# Mutating a nanobody against an HdeA/HdeB family protein

The target was an HdeA/HdeB family protein from Thalassovita, possibly a single domain of it, and the binder was a 114-residue nanobody. All structures and binding effects described here were computed, and none were measured.

Target sequence: MIRALTRALTIAALVTAAPALAETAQERQQRCGIQTGIVQQAVTLRAGRKSQKGATRRILRSDAIAGTKYERNVDILVQWVYGLPQDQLTDDTVTTFEAACNDYKQ

Starting nanobody: QVQLQESGGGLVQAGGSLRLSCAASGSISSIYIWGWYRQAPGKQREFVAISIGGMLLLAGSVKGRFTISRDNAKNTVYLQMNSLEPEDTAVYYCNVRQSKSTYWGQGTQVTVSA

Predicted starting complex, target first:
Amino acid sequence: MIRALTRALTIAALVTAAPALAETAQERQQRCGIQTGIVQQAVTLRAGRKSQKGATRRILRSDAIAGTKYERNVDILVQWVYGLPQDQLTDDTVTTFEAACNDYKQ
Amino acid sequence: QVQLQESGGGLVQAGGSLRLSCAASGSISSIYIWGWYRQAPGKQREFVAISIGGMLLLAGSVKGRFTISRDNAKNTVYLQMNSLEPEDTAVYYCNVRQSKSTYWGQGTQVTVSA
Repeated sequence: MIRALTRALTIAALVTAAPALAETAQERQQRCGIQTGIVQQAVTLRAGRKSQKGATRRILRSDAIAGTKYERNVDILVQWVYGLPQDQLTDDTVTTFEAACNDYKQ
Repeated sequence: QVQLQESGGGLVQAGGSLRLSCAASGSISSIYIWGWYRQAPGKQREFVAISIGGMLLLAGSVKGRFTISRDNAKNTVYLQMNSLEPEDTAVYYCNVRQSKSTYWGQGTQVTVSA
């Protein structure tokens, strides 16, 4: 009765060593450029008194976002920007977001 | 519809630690945007530590010293503050974003003595 242990060791060692591939530094830089762009647009649109829904629609239709995987980020990032205190609607907030994005390793 | 109440503030010596709590009146399990802001006397309110769908925005002055977490079963979010400095003296506010609404607590005072 030695059948189960041999399979478990082989499968666990090899299959679990294939995690979802981590984001490369180049992929992170690209993601953060695009996501920071969404935040910047949201800041500008809110400062220009566009509604949250209107800003979301405009960003989703933009050339940088339309048809890309980054469409799923637009709602949450616009939601965050539109929930900021008025005095935080600043370039410093965009810069801080970019720094945090680059530190967030996927 | 969500009420937030901060607690755990107080007076602490430099180098000390505090843990702030923010109890929510309803479930927070569906909230993607939450965290902590602070305002020192005579200064602008600033974010301290915020989670946006798992991405952590940490102010540069607190990176490595502060962490945030939440306990959905208790409808509570936390700010762990370590290696406190006098410059951390402020009123600390928790914030959550649910749907199109933004909710703020009333704040808790943190005072760090030299």

Residues are numbered sequentially along each chain, without an antibody numbering scheme.

The starting design sat on a mostly helical surface. In CDR1, Y32 leaned on target I76, and I33 on target I76, Q79 and W80. In CDR2, I52 met target I76 and W80, M55 met target F97, C101 and Y104, and L57 met target W80, F97 and A100. From CDR3, R97 hydrogen-bonded to target Q52 and Q79, while K100 lay near the like-charged target K53. The framework also took part, with Y37 against target P85, F47 against target Q88, and K63 in a salt bridge with target D103.

Each trial mutated the template, meaning the best design so far, and was compared with it.

## Trial 1: I33A and L56E

Nanobody I33, which rested against target I76, Q79 and W80, was shortened to alanine. L56, which only grazed target A100, became glutamate.

Predicted binding was greatly reduced, and the template was kept. No reliable pose emerged. Losing the isoleucine's hydrophobic bulk may have mattered, but so may the added charge, and the two effects could not be separated.

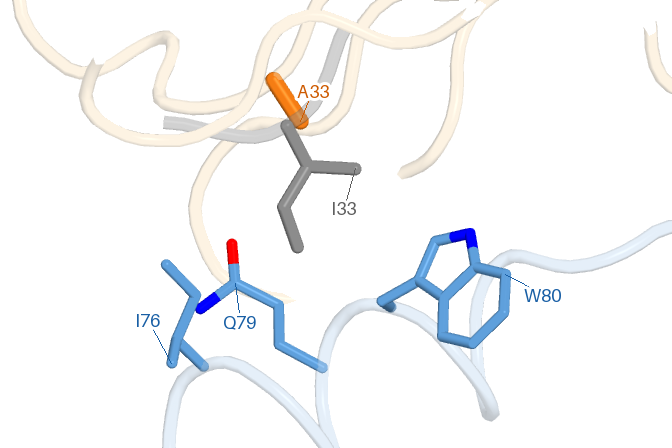
I33A laid onto the earlier design's pose, with the old side chain gray, the new one orange, and target I76, Q79 and W80 blue. These views use one predicted model apiece and draw its polar contacts as dashes; the discussion ignores those that don't recur across predictions.

## Trial 2: I33H

The same nanobody isoleucine, lying against target I76, Q79 and W80, was changed on its own to histidine.

The calculation strongly disfavored this variant and could not place it with confidence. A flat, polar ring probably substitutes poorly for a branched hydrocarbon beside the target's isoleucine and tryptophan. I33 stayed.

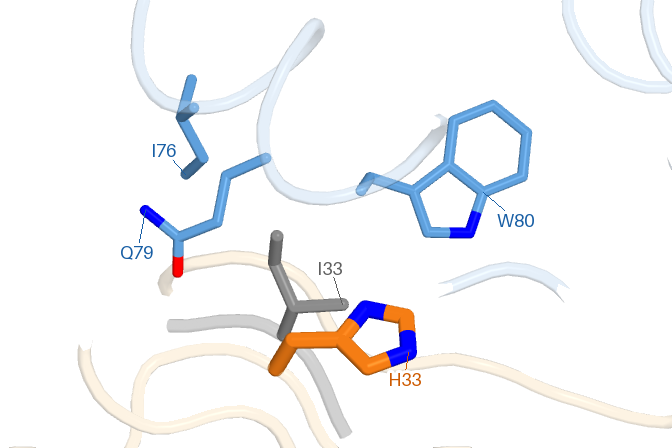
I33H laid onto the earlier design's pose, beside target I76, Q79 and W80.

## Trial 3: R97N and S101A

Nanobody R97 lay along target Q79 and hydrogen-bonded to its backbone and to target Q52. It became asparagine, while nanobody S101, which had no consistent partner, became alanine.

Predicted binding was improved, and both mutations entered the template. N97 only brushed target I76, Q79 and W80, and A101 brushed target Q79. Elsewhere, nanobody E46, F47 and I50 gained contact with target Q88, L84 and W80, respectively. Nanobody I33 let go of target Q79, Y37 of target P85, and I52 of target I76.

Removing the long arginine may have let the nanobody settle differently, although neither mutation could be credited alone. Giving up hydrogen bonds need not harm a design.

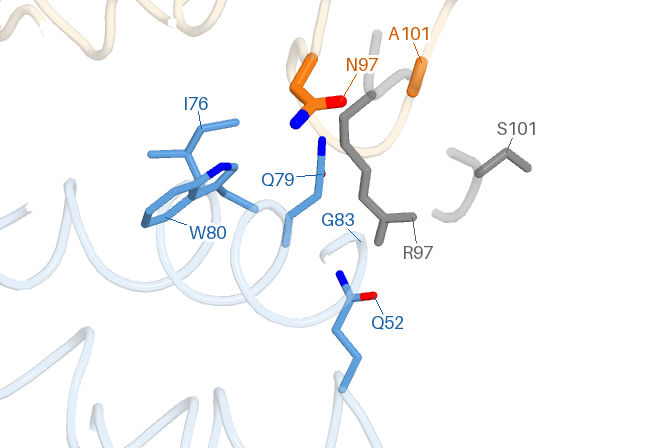
R97N and S101A with target Q52, I76, Q79, W80 and G83.

## Trial 4: L56W and N97P

Nanobody L56, at the fringe of target A100, became tryptophan. N97, lightly touching target I76, Q79 and W80, became proline.

The pair came out far behind in the prediction and was dropped. No dependable complex was found. Proline removes a backbone hydrogen-bond donor and may have distorted the base of CDR3, though the bulky tryptophan could have contributed.

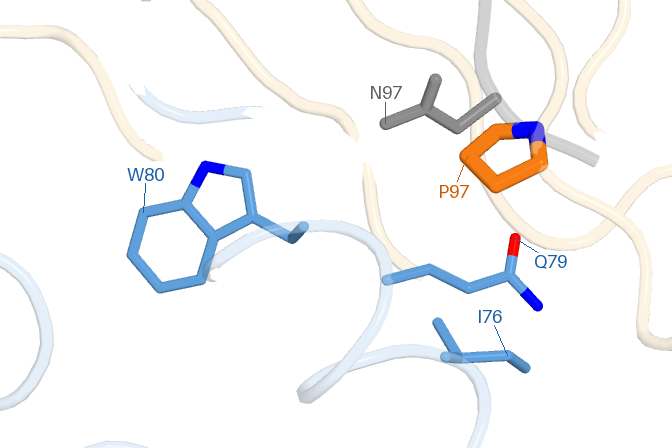
N97P near target I76, Q79 and W80.

## Trial 5: M55F

Nanobody M55, nestled against target F97, C101 and Y104, was replaced by phenylalanine.

The predicted effect was strongly negative, with no trustworthy pose, so methionine remained. Both side chains are hydrophobic, which suggests that shape mattered. Methionine can bend to follow a surface that a rigid ring may not fit.

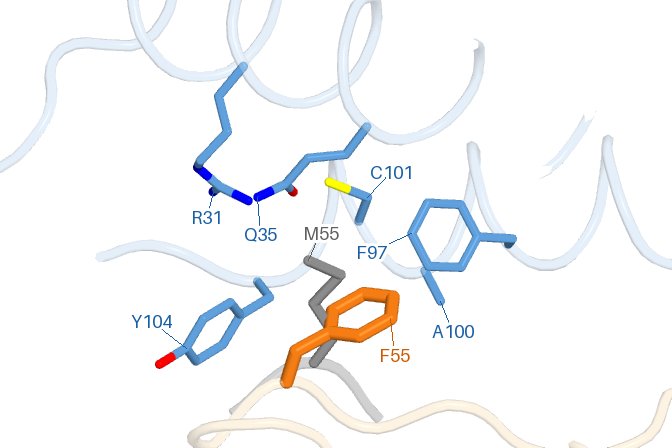
M55F among target Q35, F97, A100, C101 and Y104.

## Trial 6: K100G

In the template, nanobody K100 hydrogen-bonded through its backbone to target Q79. The mutation to glycine removed its side chain.

Predicted binding fell sharply, and the lysine was retained. G100 merely skimmed target Q52 and Q79, without the hydrogen bond, and nanobody I52 lost a contact with target F97. A backbone bond can depend on the side chain, and glycine probably left the loop too mobile to hold this one.

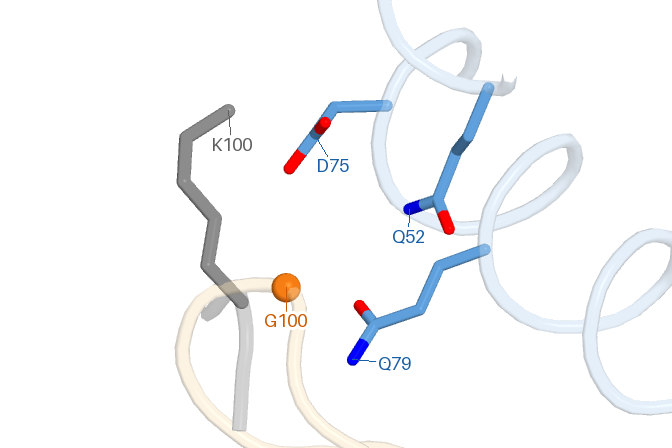
K100G with target Q52, D75 and Q79.

## Trial 7: G54R and L56M

Nanobody G54, just within reach of target Y104, became arginine. L56, marginally touching target A100, became methionine.

This combination was heavily disfavored by the calculation and was discarded. Its pose was too uncertain to interpret. Glycine permits backbone angles that other residues resist, so arginine may have strained the CDR2 turn, but its role was not isolated.

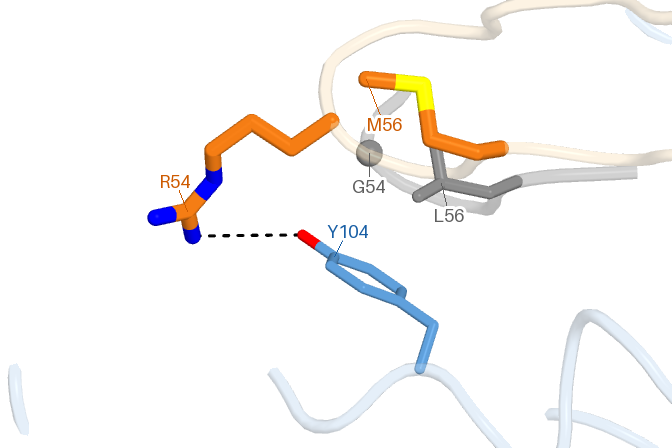
G54R and L56M near target Y104.

## Trial 8: S99G

Nanobody S99 in CDR3, which made only faint contact with target I76 and Q79, was changed to glycine.

The variant finished far behind the template in the prediction and lacked a convincing pose. Such slight contacts did not explain the loss. Extra flexibility next to K100 was one possible cause, and the serine stayed.

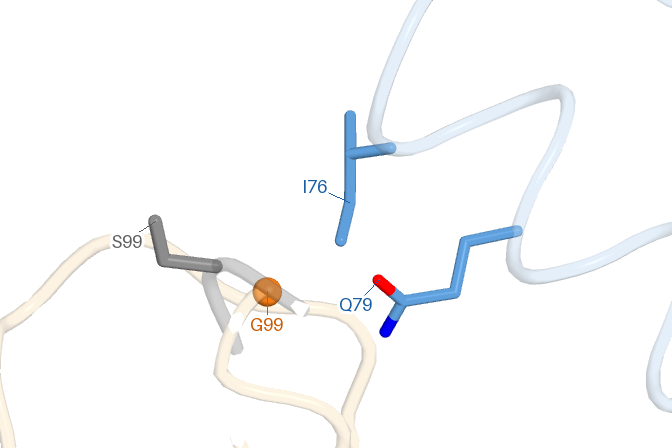
S99G laid onto the earlier design's pose, near target I76 and Q79.

## Trial 9: L57K

Nanobody L57 sat against target W80, F97 and A100. Lysine took its place.

Predicted binding was much reduced, and no well-defined complex formed in the model. Burying a charge among these nonpolar residues would be costly, which was the likely reason. The template kept its leucine.

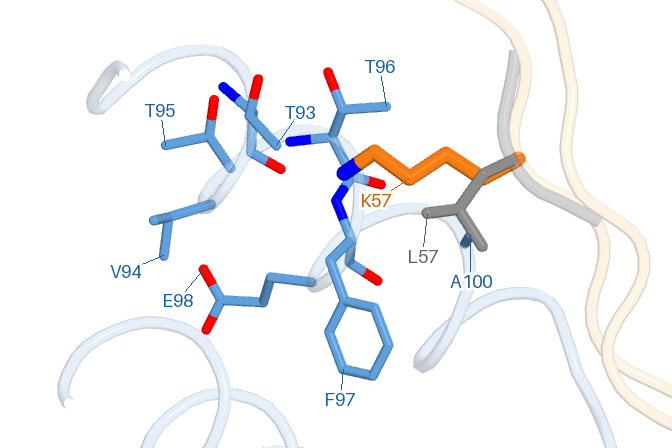
L57K laid onto the earlier design's pose, with target residues including T93, T96, F97 and A100.

## Trial 10: Y32F and L57P

Nanobody Y32, which leaned on target I76, became phenylalanine. L57, in contact with target W80, F97 and A100, became proline.

The predicted effect was large and negative, so neither mutation was kept. F32 hardly reached target I76, and P57 retained only target A100. Nanobody F47 gained target W80, but I52 lost target W80 and F97, and E46 lost target Q88. Thinner packing on the target's aromatic residues probably hurt, though the missing tyrosine hydroxyl may also have counted.

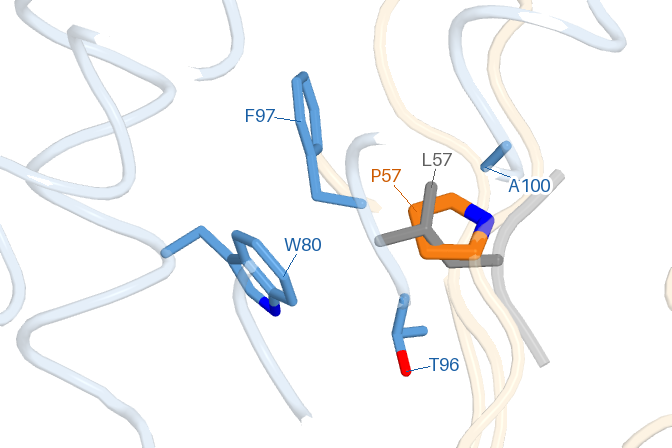
L57P with target W80, T96, F97 and A100.

## Trial 11: I50V and G54P

Nanobody I50, resting on target W80, was trimmed to valine. G54, at the edge of target Y104, became proline.

The calculation put this pair well behind, and the template stood. V50 still met target W80 and P54 now pressed against target Y104, while nanobody E46 lost target Q88. These contacts hardly accounted for so large a drop. Proline may have forced an unsuitable turn, but the valine could not be cleared.

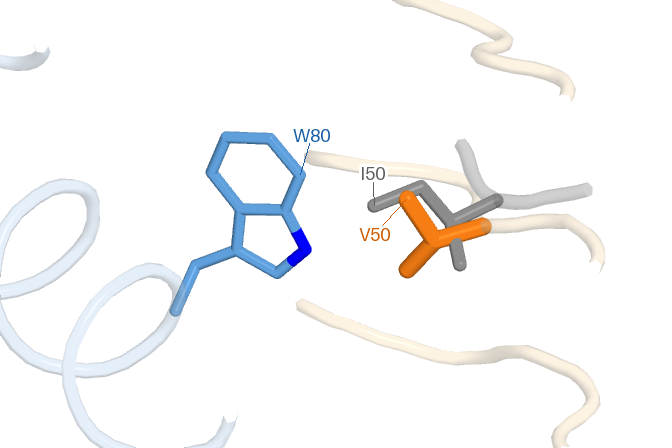
I50V beside target W80.

## Trial 12: G53L

Nanobody G53 in CDR2 had only a glancing contact with target Y104. It was replaced by leucine.

Predicted binding was greatly improved, and G53L joined R97N and S101A in the template. L53 lay against target N73, I76 and L77. Neighboring nanobody I52 gained target I76 and L77 while releasing target F97, and nanobody F47 gained target W80. The leucine apparently filled unused space along a largely hydrophobic helix face and helped seat its neighbors. As the only mutation, it could be given the credit.

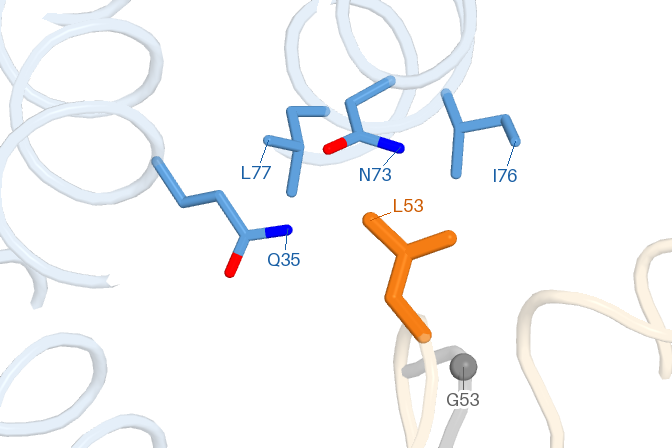
G53L with target Q35, N73, I76 and L77.

## Trial 13: L56D

Nanobody L56, still only grazing target A100, was changed to aspartate.

The predicted effect was negative, and the mutation was set aside. D56 touched target A100 just as lightly, but nanobody L57 lost a contact with target T96, and E46 lost target Q88. A negative charge beside the hydrophobic CDR2 residues may have unsettled their fit.

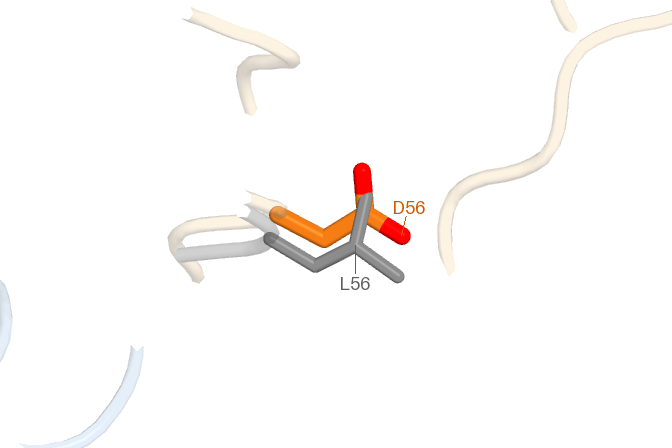
L56D, with no target residue close enough to be drawn.

## Trial 14: I52M

Nanobody I52, now bearing on target I76, L77 and W80, became methionine.

This variant came out far behind in the prediction, so isoleucine stayed. M52 kept those partners and added target F97, while nanobody L57 lost target T96. Touching more residues did not make a better design. The longer, more flexible chain may have fitted less snugly than the compact, branched one.

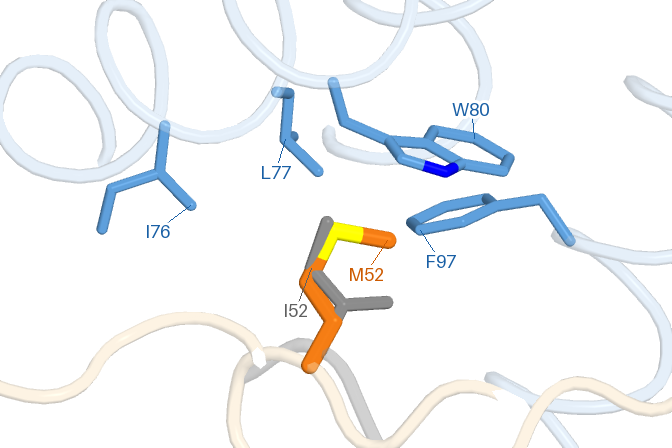
I52M among target I76, L77, W80 and F97.

## Trial 15: G54W

Nanobody G54, which scarcely met target Y104, was changed alone to tryptophan.

The calculation strongly disfavored the mutation, and it was not adopted. W54 lay against target Y104 and nanobody N97 against target Q79, while nanobody E46 lost target Q88. Arginine, proline and tryptophan at position 54 had all appeared in much poorer designs, suggesting that the turn needed glycine's small size or backbone freedom.

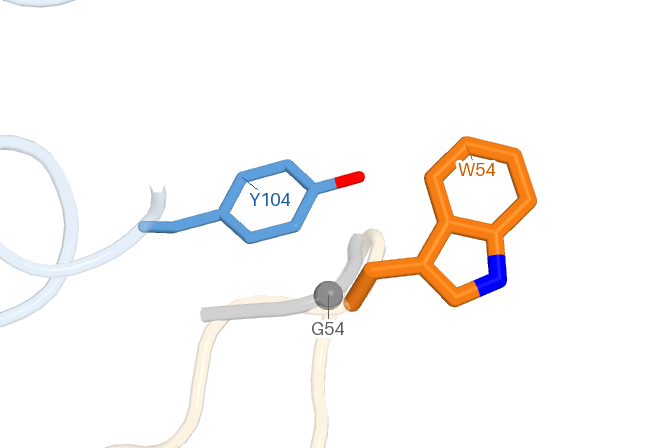
G54W beside target Y104.

## Trial 16: I52A

Nanobody I52, in contact with target I76, L77 and W80, was cut back to alanine.

Predicted binding was reduced, though less severely than with methionine, and the template was retained. A52 had no lasting target contact. Nanobody Y37 gained a hydrogen bond to target W80, and E46 lost target Q88. Leaving a gap here seemed costly, but less so than filling it with the wrong shape.

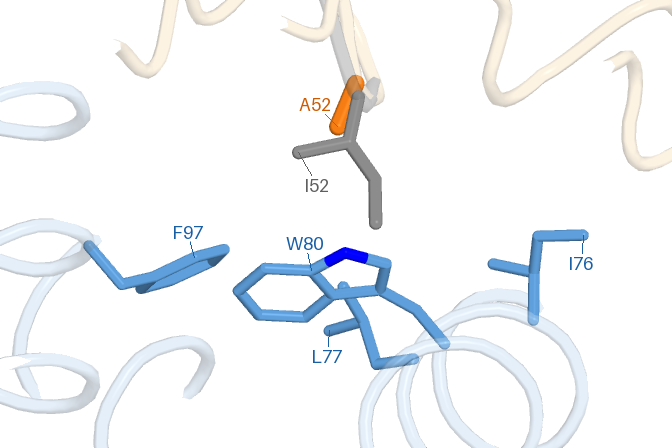
I52A with target I76, L77, W80 and F97.

## Trial 17: I31S and L56N

Nanobody I31, which had no regular target contact, became serine. L56, on the margin of target A100, became asparagine.

Predicted binding was essentially unchanged, and the template stayed as it was. S31 remained unengaged, and N56 still skimmed target A100. Both positions seemed to tolerate a neutral polar residue. Since asparagine resembles aspartate in shape, charge was the likelier problem with L56D.

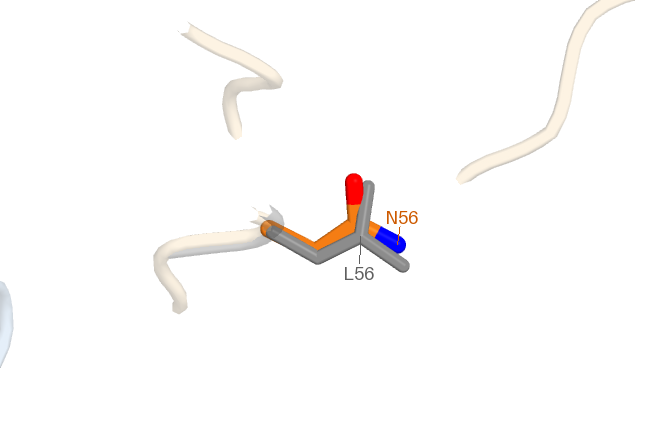
L56N, with no target residue near enough to appear.

## Trial 18: L56W and N97L

Nanobody L56, lightly touching target A100, became tryptophan. N97, lightly touching target Q79, became leucine.

The pair came out behind in the prediction and was not carried forward. W56 made no more of target A100 than leucine had. L97 settled against target Q79, but nanobody L57 lost target T96. The added hydrophobic bulk may have shifted the fit, although the responsible mutation was unclear.

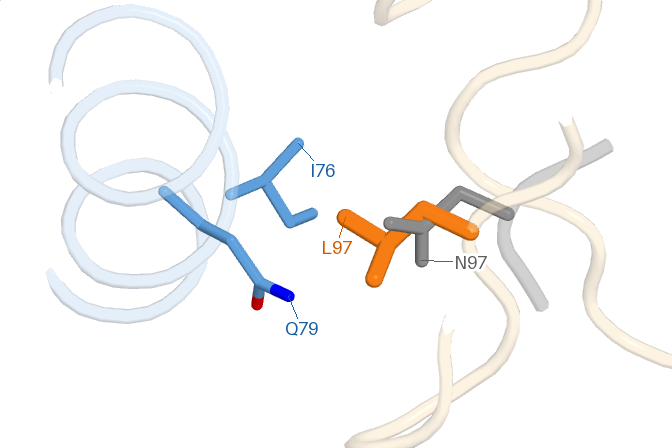
N97L near target I76 and Q79.

## Trial 19: L53P and A59W

Nanobody L53, seated against target N73, I76 and L77, became proline. A59, which brushed target Q88, became tryptophan.

Predicted binding dropped steeply, no credible pose was found, and both mutations were rejected. Proline probably sacrificed the leucine's packing and constrained the turn, while tryptophan may have added crowding.

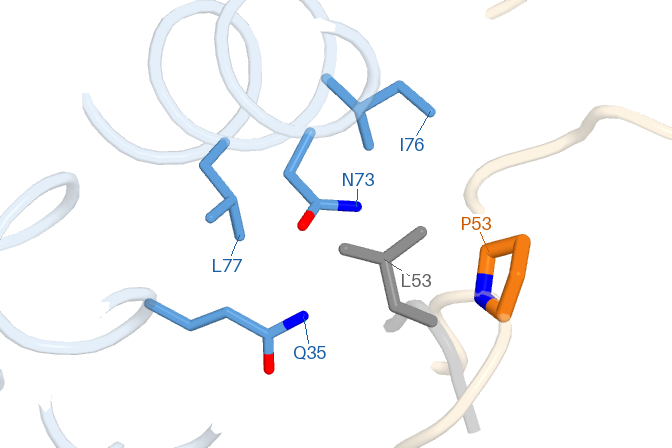
L53P with target Q35, N73, I76 and L77.

## The final design

The best design came from trial 12 and carried G53L, R97N and S101A. It was far ahead of the start in the prediction, and its interface was modelled with confidence.

Final nanobody: QVQLQESGGGLVQAGGSLRLSCAASGSISSIYIWGWYRQAPGKQREFVAISILGMLLLAGSVKGRFTISRDNAKNTVYLQMNSLEPEDTAVYYCNVNQSKATYWGQGTQVTVSA

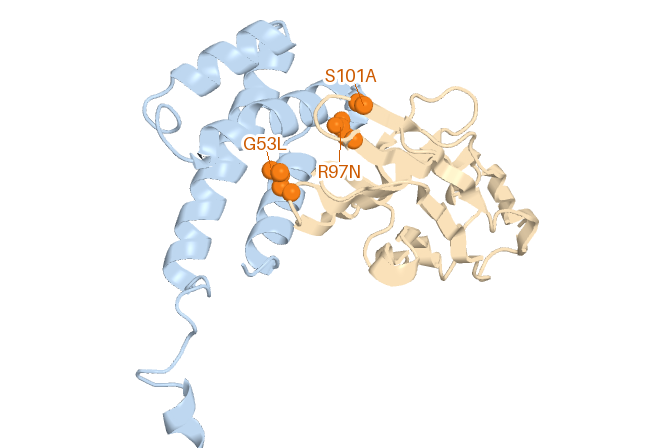
The whole final complex, with the target pale blue, the nanobody pale orange, and side chains that differ from the start as orange spheres.

## What this target wants from a binder

The predictions favored a closely fitted hydrophobic CDR2. Nanobody I50, I52 and L53 covered the target helix bearing N73, I76, L77 and W80, with the clearest gain coming from leucine at 53 and with isoleucine preferred at 52. Flexible M55 suited target F97, A100, C101 and Y104, while nonpolar L57 spanned target W80, T96, F97 and A100.

Around this core, the favored design held target I76 with nanobody Y32 and I33. Framework F47 met target W80, L84 and Q88, and Q44 reached target P85 and Q86. In CDR3, the calculation preferred N97 with A101 over the original pair, while nanobody positions 31 and 56 appeared to accept neutral polar side chains.

On the nanobody, the predictions argued against replacing G54, putting glycine at 99 or 100, adding charge at 57 or aspartate at 56, and placing histidine at 33 or phenylalanine at 55. Every proline variant was also disfavored, though each carried another mutation. Overall, they favored filling open hydrophobic space with a side chain of matching shape while preserving the loops that held it there.